# Tuning a nanobody against a DUF4274 protein

The starting design is a 125-residue nanobody that sits against a largely helical patch of its target, a DUF4274 domain-containing protein from Bacillota.

Target sequence: MLYEDLEELLNEYNWDDGFETPKEILINPHCDLALALKIFYLADGFAYLEGLAEKSGLSEWKQFINSLYNNILDNKYKESGRHYEIPLTKVQKHKFRKKQIPEIFLTDL

Starting nanobody: QVQLQESGGGLVQAGGSLRLSCTTSGFTGSRYLLSWFRQAPGEEREFVGAIASAGAYKDYADSVKGRFTISRDNAKNTFYLQMNSLKTEDTAVYYCAAVKSPSAFDPTDEDYDYWGQGTQVTVSS

Folding the sequences together gives this model.
């Protein structure tokens, strides 16, 4: 499936359908860092960075987002030259830098 | 100028279902938490559930978990509260509220910046 087709699918993805389709995309060896970051933010990664996973009980979202966060942090996804604009404001990025959120989540590709 | 407007309230028999809508405007590109609250006469406003702006993170009060579902309509900037297996105790004015400050993902009503006007739900026995 072409990357542009994956973007279109993800942009319209209904998270009420669960997390299996995003997981299948993420385990593909061709999934690059830009796509992984896009999926992270489309899955409400902003809420994860705010700490909501620490306050919630065990949930499918918590398992999914925590695993993706750690895989990104551990450099499991490589840069391919693809651009991705982090969907955070300058103020939000500043707040997260003060909280020591790793730059890989805050810097545009 | 952020605006929230609820609709879909009404009278329903216990055991029945009702779907509320919250239409949003003015959230240009923002990450936010949208929540439903309810208030019965003489009671404090009670958290019902929340959905983050992309629709993947959701949270519910224990009193409604399994009966209520929050969802989003991407095409219309509309959020829904599907209420099933309604009880007389669910009778209240229902509000949607939103916060876009990063430090305010706490579900207390004092943290929310924007509020709708409310819609009445009455569950008869």
């Amino acid at each position: 499936m072409l990357y542009e087709d994956l973007e279109e699918l993800l942009n319209e993805y209904n998270w009420d359908d669960g997390f299996e389709t995003p997981k299948e995309i993420l385990i593909n060896p061709h999934c690059d860092l830009a796509l992984a970051l896009k999926i992270f933010y489309l899955a409400d990664g902003f809420a994860y960075l705010e700490g909501l996973a620490e306050k919630s009980g065990l949930s499918e979202w918590k398992q999914f987002i925590n695993s993706l966060y750690n895989n990104i942090l551990d450099n499991k996804y490589k840069e391919s030259g693809r651009h991705y604009e982090i969907p955070l404001t300058k103020v939000q990025k500043h707040k997260f830098r003060k909280k020591q959120i790793p730059e890989i989540f805050l810097t545009d590709l | 100028q952020v605006q929230l407007q609820e609709s879909g309230g009404g009278l329903v028999q216990a055991g029945g279902s009702l779907r509320l809508s919250c239409t949003t405007s003015g959230f240009t590109g923002s990450r936010y938490l949208l929540s439903w609250f309810r208030q019965a006469p003489g009671e404090e406003r009670e958290f019902v559930g929340a959905i983050a702006s992309a629709g993947a993170y959701k949270d519910y009060a224990d009193s409604v978990k399994g009966r209520f579902t929050i969802s989003r309509d991407n095409a219309k900037n509309t959020f829904y509260l599907q209420m099933n297996s309604l009880k007389t105790e669910d009778t209240a004015v229902y509000y949607c509220a939103a916060v876009k400050s990063p430090s305010a993902f706490d579900p207390t009503d004092e943290d929310y910046d924007y509020w709708g006007q409310g819609t009445q739900v009455t569950v008869s026995s």

Numbering is sequential along each chain. The binder's CDR2 wraps around target Asp44, with backbone hydrogen bonds from Ala54, Gly55, Ala56 and Tyr57, while binder Lys58 forms a salt bridge with target Asp16. From CDR1, Arg31 rests on target Phe46 and Pro87. From CDR3, Pro102 and Phe105 together cover target Phe46, Ala47, Glu50 and Leu52.

All structures and outcomes here are computed predictions, untested by experiment. The starting design is our current lead.

## Arg31Lys, Ala52Tyr and Tyr57His

Would Arg31Lys, Ala52Tyr and Tyr57His hurt the binder's grip?

Prediction: Yes, they would weaken binding. Small Ala52 lies against target Asp44, where tyrosine may not fit, and histidine offers less hydrophobic surface to target Leu52 and Trp61. No reliable pose emerges to check either idea.

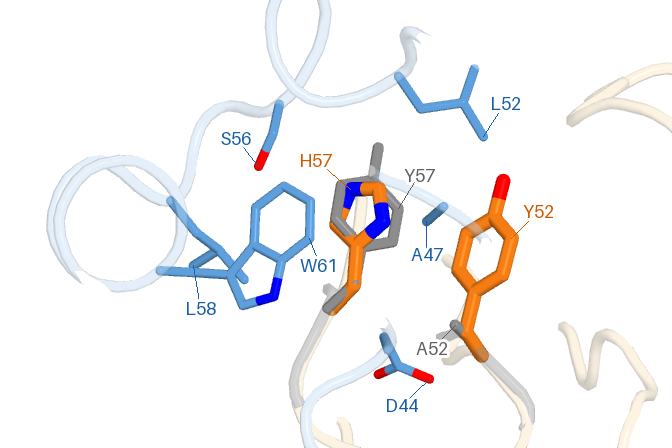
Tyr57His and Ala52Tyr near target Asp44, Leu52 and Trp61, with old side chains gray, new ones orange and target residues blue. These views use one predicted model apiece and draw its polar contacts as dashes; only those that persist from model to model count as bonds in the text.

## Tyr57Ile, Ser103Pro and Phe105Gly

If you tried Tyr57Ile, Ser103Pro and Phe105Gly, what would you anticipate?

Prediction: A large decline. Two rings that lean on target Leu52 disappear, and proline may constrain CDR3. The variant cannot be placed confidently, so the cause stays open.

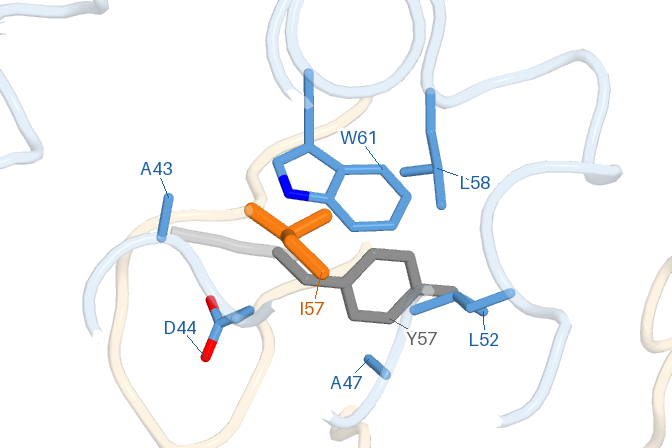
Tyr57Ile beside target Asp44, Leu52 and Trp61.

## Gly55Trp

Should we expect Gly55Trp to boost binding?

Prediction: No, expect a steep decline. The Gly55 backbone hydrogen-bonds to target Asp44, and with tryptophan there is no dependable pose. This turn probably needs glycine's small size or backbone freedom.

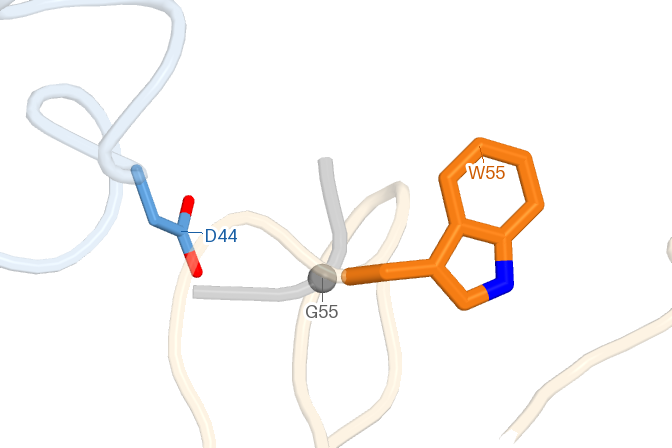
Gly55Trp beside target Asp44.

## Ser53Lys, Tyr57Ser and Ser103Tyr

Do Ser53Lys, Tyr57Ser and Ser103Tyr strengthen the binder's hold?

Prediction: No, binding gets much weaker. Both original serines only graze the target, whereas Tyr57 nestles against target Asp44, Leu52 and Trp61. Losing that ring is a plausible cause, though the pose is uncertain and the bulkier replacements could also interfere.

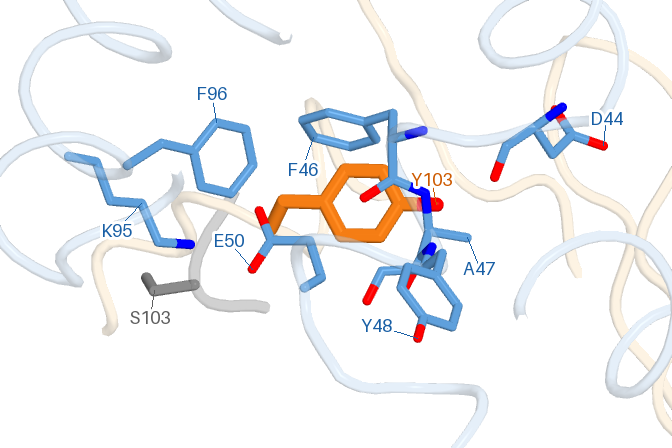
Ser103Tyr, overlaid on the earlier pose, near target Glu50 and Lys95.

## Ala52Val, Gly55Arg and Phe105Ile

Would Ala52Val, Gly55Arg and Phe105Ile loosen the grip?

Prediction: Yes, they would weaken binding greatly. No clear binding arrangement results. Valine and arginine may crowd the loop around target Asp44, while isoleucine removes a ring from target Ala47, Glu50 and Leu52.

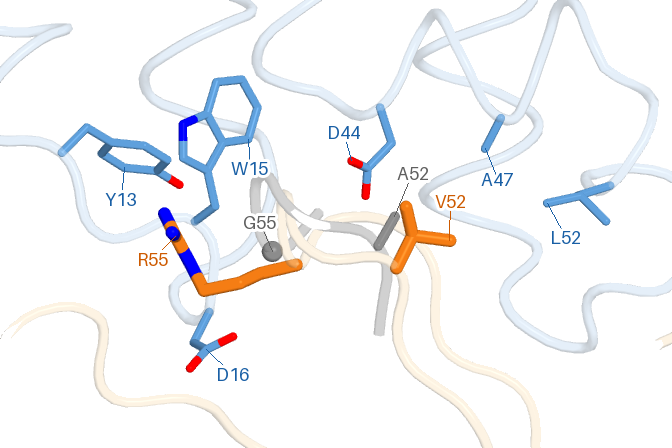
Gly55Arg and Ala52Val near target Trp15, Asp16 and Asp44.

## Tyr57Val

What would you anticipate from Tyr57Val alone?

Prediction: A large decline. Valine is hydrophobic, but probably too short to span target Leu52 and Trp61 as the ring does. Although the pose is unresolved, this single substitution shows that the side chain matters here.

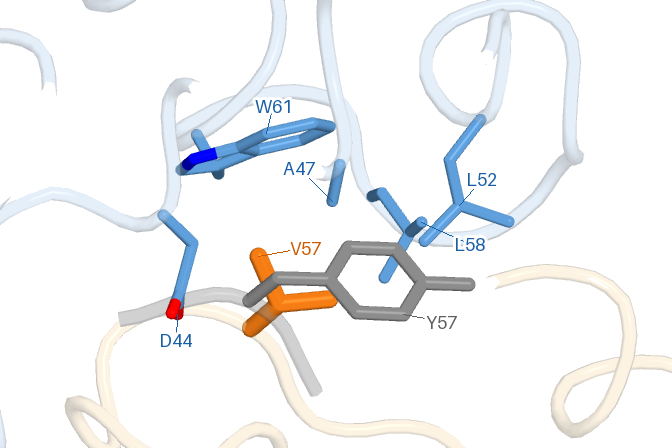
Tyr57Val among target Asp44, Leu52 and Trp61.

## Tyr57Phe

Should we expect Tyr57Phe to boost binding?

Prediction: Yes, a large boost is likely. Phe57 keeps the backbone bond to target Asp44 and the contacts with Leu52 and Trp61, and now leans on target Ser56 instead of Asp44. Elsewhere, binder Ser101 gains a hydrogen bond to target Glu50, and binder Pro102 reaches target Ala47.

Only a hydroxyl has gone, which suggests that this site suits the ring but poorly accommodates its polar tip. This design becomes the current lead.

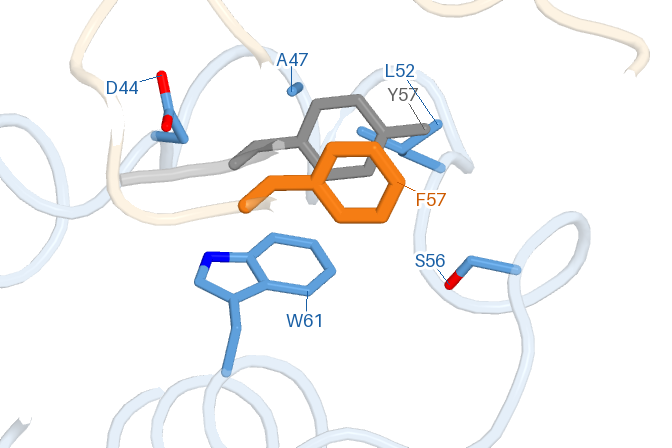
Tyr57Phe among target Asp44, Leu52, Ser56 and Trp61.

## Arg31Leu, Asp59Tyr and Ser103Asp

Do Arg31Leu, Asp59Tyr and Ser103Asp tighten the hold?

Prediction: No, binding gets weaker. Leu31 still touches target Phe46 but cannot make arginine's hydrogen bond to the target Pro87 backbone. Asp103 loses serine's bonds to target Glu50 and Lys55, perhaps repelled by the glutamate. The pose shifts, and Tyr59 meets target Lys55, apparently without compensating.

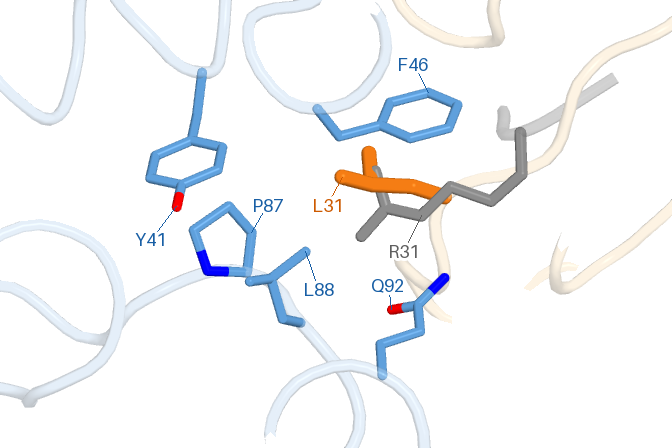
Arg31Leu near target Phe46, Pro87 and Leu88.

## Arg31Phe, Ala56Met and Phe57Asp

Would Arg31Phe, Ala56Met and Phe57Asp hurt the grip?

Prediction: Yes, severely. Ala56 tucks among target Trp15, Phe19, Ala43 and Asp44, where methionine may be too long, and aspartate puts a charge where the ring met hydrophobic residues. Both explanations are tentative without a trustworthy pose.

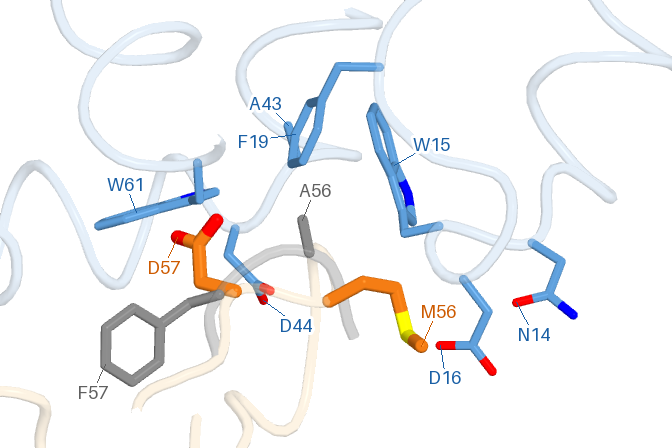
Phe57Asp and Ala56Met, overlaid on the earlier pose, near target Trp15, Asp44 and Trp61.

## Ala56Arg, Phe57Tyr and Ser101His

If you tried Ala56Arg, Phe57Tyr and Ser101His, what would happen to binding?

Prediction: A sharp decline. Arginine probably overfills alanine's niche, the less favored tyrosine returns, and the serine bonded to target Glu50 is replaced. The new contacts cannot be assigned reliably.

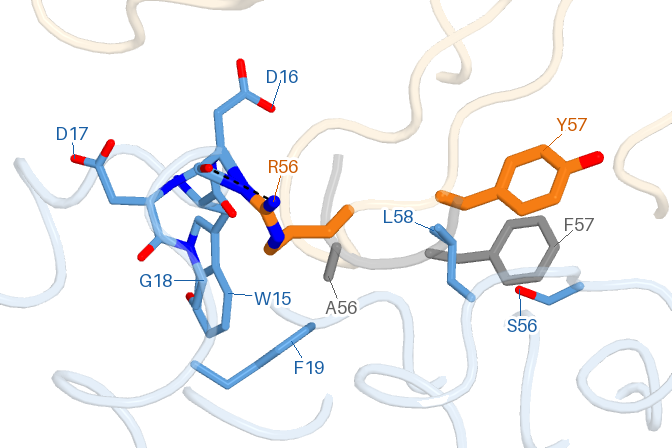
Ala56Arg and Phe57Tyr near target Trp15, Phe19 and Ser56.

## Phe105Gln

Should we expect a boost from Phe105Gln?

Prediction: No, expect a decline. Gln105 makes a backbone hydrogen bond to target Lys55 but gives up the ring's contact with target Leu52. Binder Ser101 also loses its bond to target Glu50. Covering the leucine seems worth more than the new polar contact.

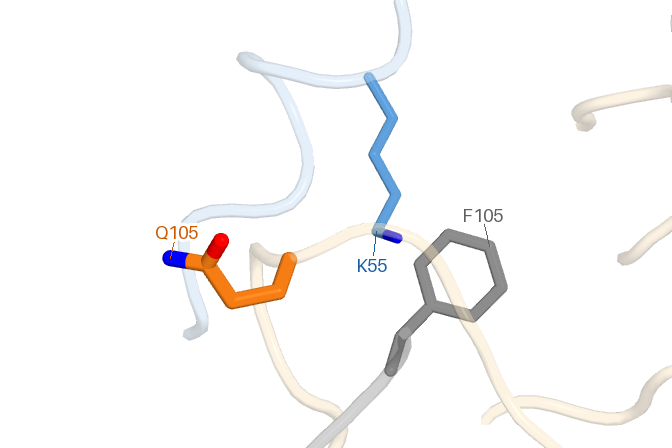
Phe105Gln beside target Lys55, with the old binder overlaid on the new pose.

## Leu33Tyr, Ala54Gly and Pro107Ala

Do Leu33Tyr, Ala54Gly and Pro107Ala strengthen the hold?

Prediction: No, binding stays roughly where it was. Leu33 touches only target Leu52, while Tyr33 adds target Phe46, Ala47 and a hydrogen bond to Glu50. Gly54 keeps the backbone bond to target Asp44, and Ala107 makes no lasting contact.

The pose shifts, however: binder Pro102 leaves target Ala47, and binder Ser103 loses a bond to target Glu50. Gains and losses may cancel, and the current lead stays.

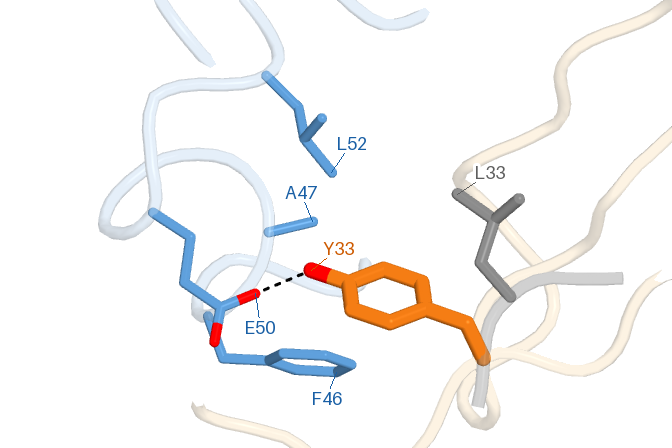
Leu33Tyr against target Phe46, Ala47, Glu50 and Leu52.

## Gly55Arg, Phe57Ser and Ser101Arg

Would Gly55Arg, Phe57Ser and Ser101Arg harm the grip?

Prediction: Yes, they would weaken binding greatly. Arginines might seem suited to target Asp44 and Glu50, the partners of Gly55 and Ser101, yet no convincing pose forms. Crowding the turn and removing the ring probably outweigh any charge attraction.

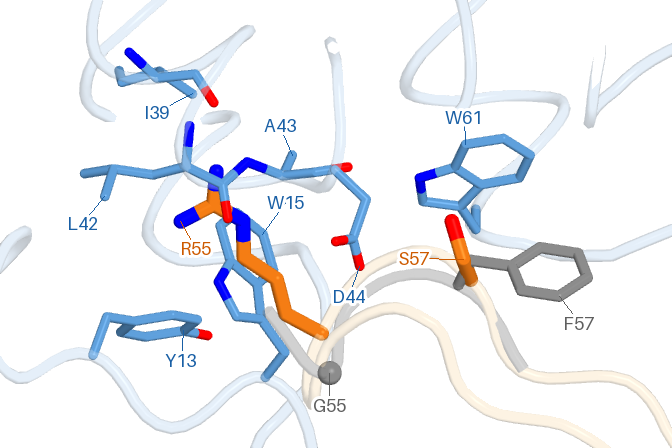
Phe57Ser and Gly55Arg, overlaid on the earlier pose, near target Trp15, Asp44 and Trp61.

## Ala54Gly, Pro102Leu and Phe105Tyr

What outcome would you anticipate from Ala54Gly, Pro102Leu and Phe105Tyr?

Prediction: A large improvement. Leu102 keeps target Ala47 and trades Phe46 and Glu50 for Leu52. Tyr105 stays on target Leu52 and adds Lys55, while Gly54 retains its backbone bond to target Asp44. New hydrogen bonds join binder Asp59 to target Gly57 and binder Arg72 to target Asp16, although binder Ser101 and Ser103 lose bonds to target Glu50.

Better burial of target Leu52 may explain the gain, but no substitution can be credited alone. All three join Phe57 in the current lead.

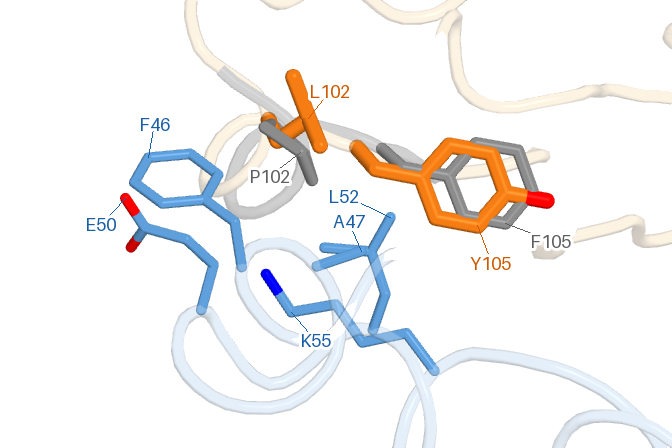
Pro102Leu and Phe105Tyr near target Ala47, Leu52 and Lys55.

## Phe57Val, Asp59His and Pro107Trp

Should we expect Phe57Val, Asp59His and Pro107Trp to boost binding?

Prediction: No, expect a large decline. In a shifted pose, Trp107 gains contacts with target Lys55, Ser56 and Leu58, but binder Tyr105 leaves target Leu52 and Lys55, and His59 lacks aspartate's bond to target Gly57. Val57 still reaches target Leu52 and Trp61, though it probably fills the site less well than a ring.

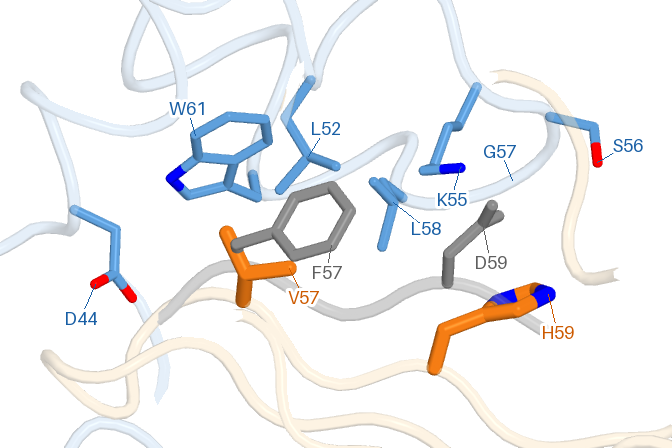
Phe57Val and Asp59His near target Leu52, Gly57, Leu58 and Trp61.

## Arg31Phe

Does Arg31Phe strengthen the binder's hold?

Prediction: No, binding gets weaker. Phe31 stays against target Phe46 but cannot donate arginine's hydrogen bond to the target Pro87 backbone. Binder Asp59 and Arg72 also lose their hydrogen bonds. Arginine seems useful because it supplies both packing and a polar tip.

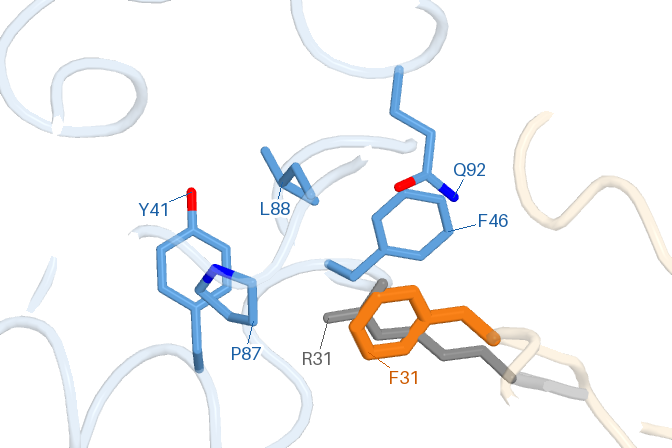
Arg31Phe near target Phe46 and Pro87.

## The resulting design and what this target wants

The best design overall carries Ala54Gly, Tyr57Phe, Pro102Leu and Phe105Tyr, and is predicted to bind far better than the start.

Final nanobody: QVQLQESGGGLVQAGGSLRLSCTTSGFTGSRYLLSWFRQAPGEEREFVGAIASGGAFKDYADSVKGRFTISRDNAKNTFYLQMNSLKTEDTAVYYCAAVKSLSAYDPTDEDYDYWGQGTQVTVSS

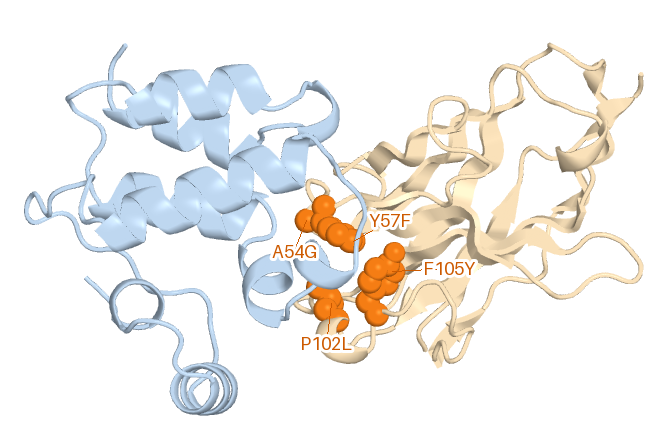
The final complex, with the target pale blue, the binder pale orange and side chains that differ from the start as orange spheres.

The predictions favor a compact CDR2 whose backbone bonds to target Asp44, with glycine at binder position 55 and probably small residues at 52, 54 and 56. They favor phenylalanine at 57, against target Leu52 and Trp61. In CDR3, the favored combination is leucine at 102 and an aromatic ring at 105, both covering target Leu52. Around this core, binder Arg31, Lys58 and Asp59 supply polar links to target Pro87, Asp16 and Gly57, respectively.

The predictions discourage bulk in the CDR2 turn, small or polar replacements at 57, loss of the ring at 105, and a purely hydrophobic residue at 31.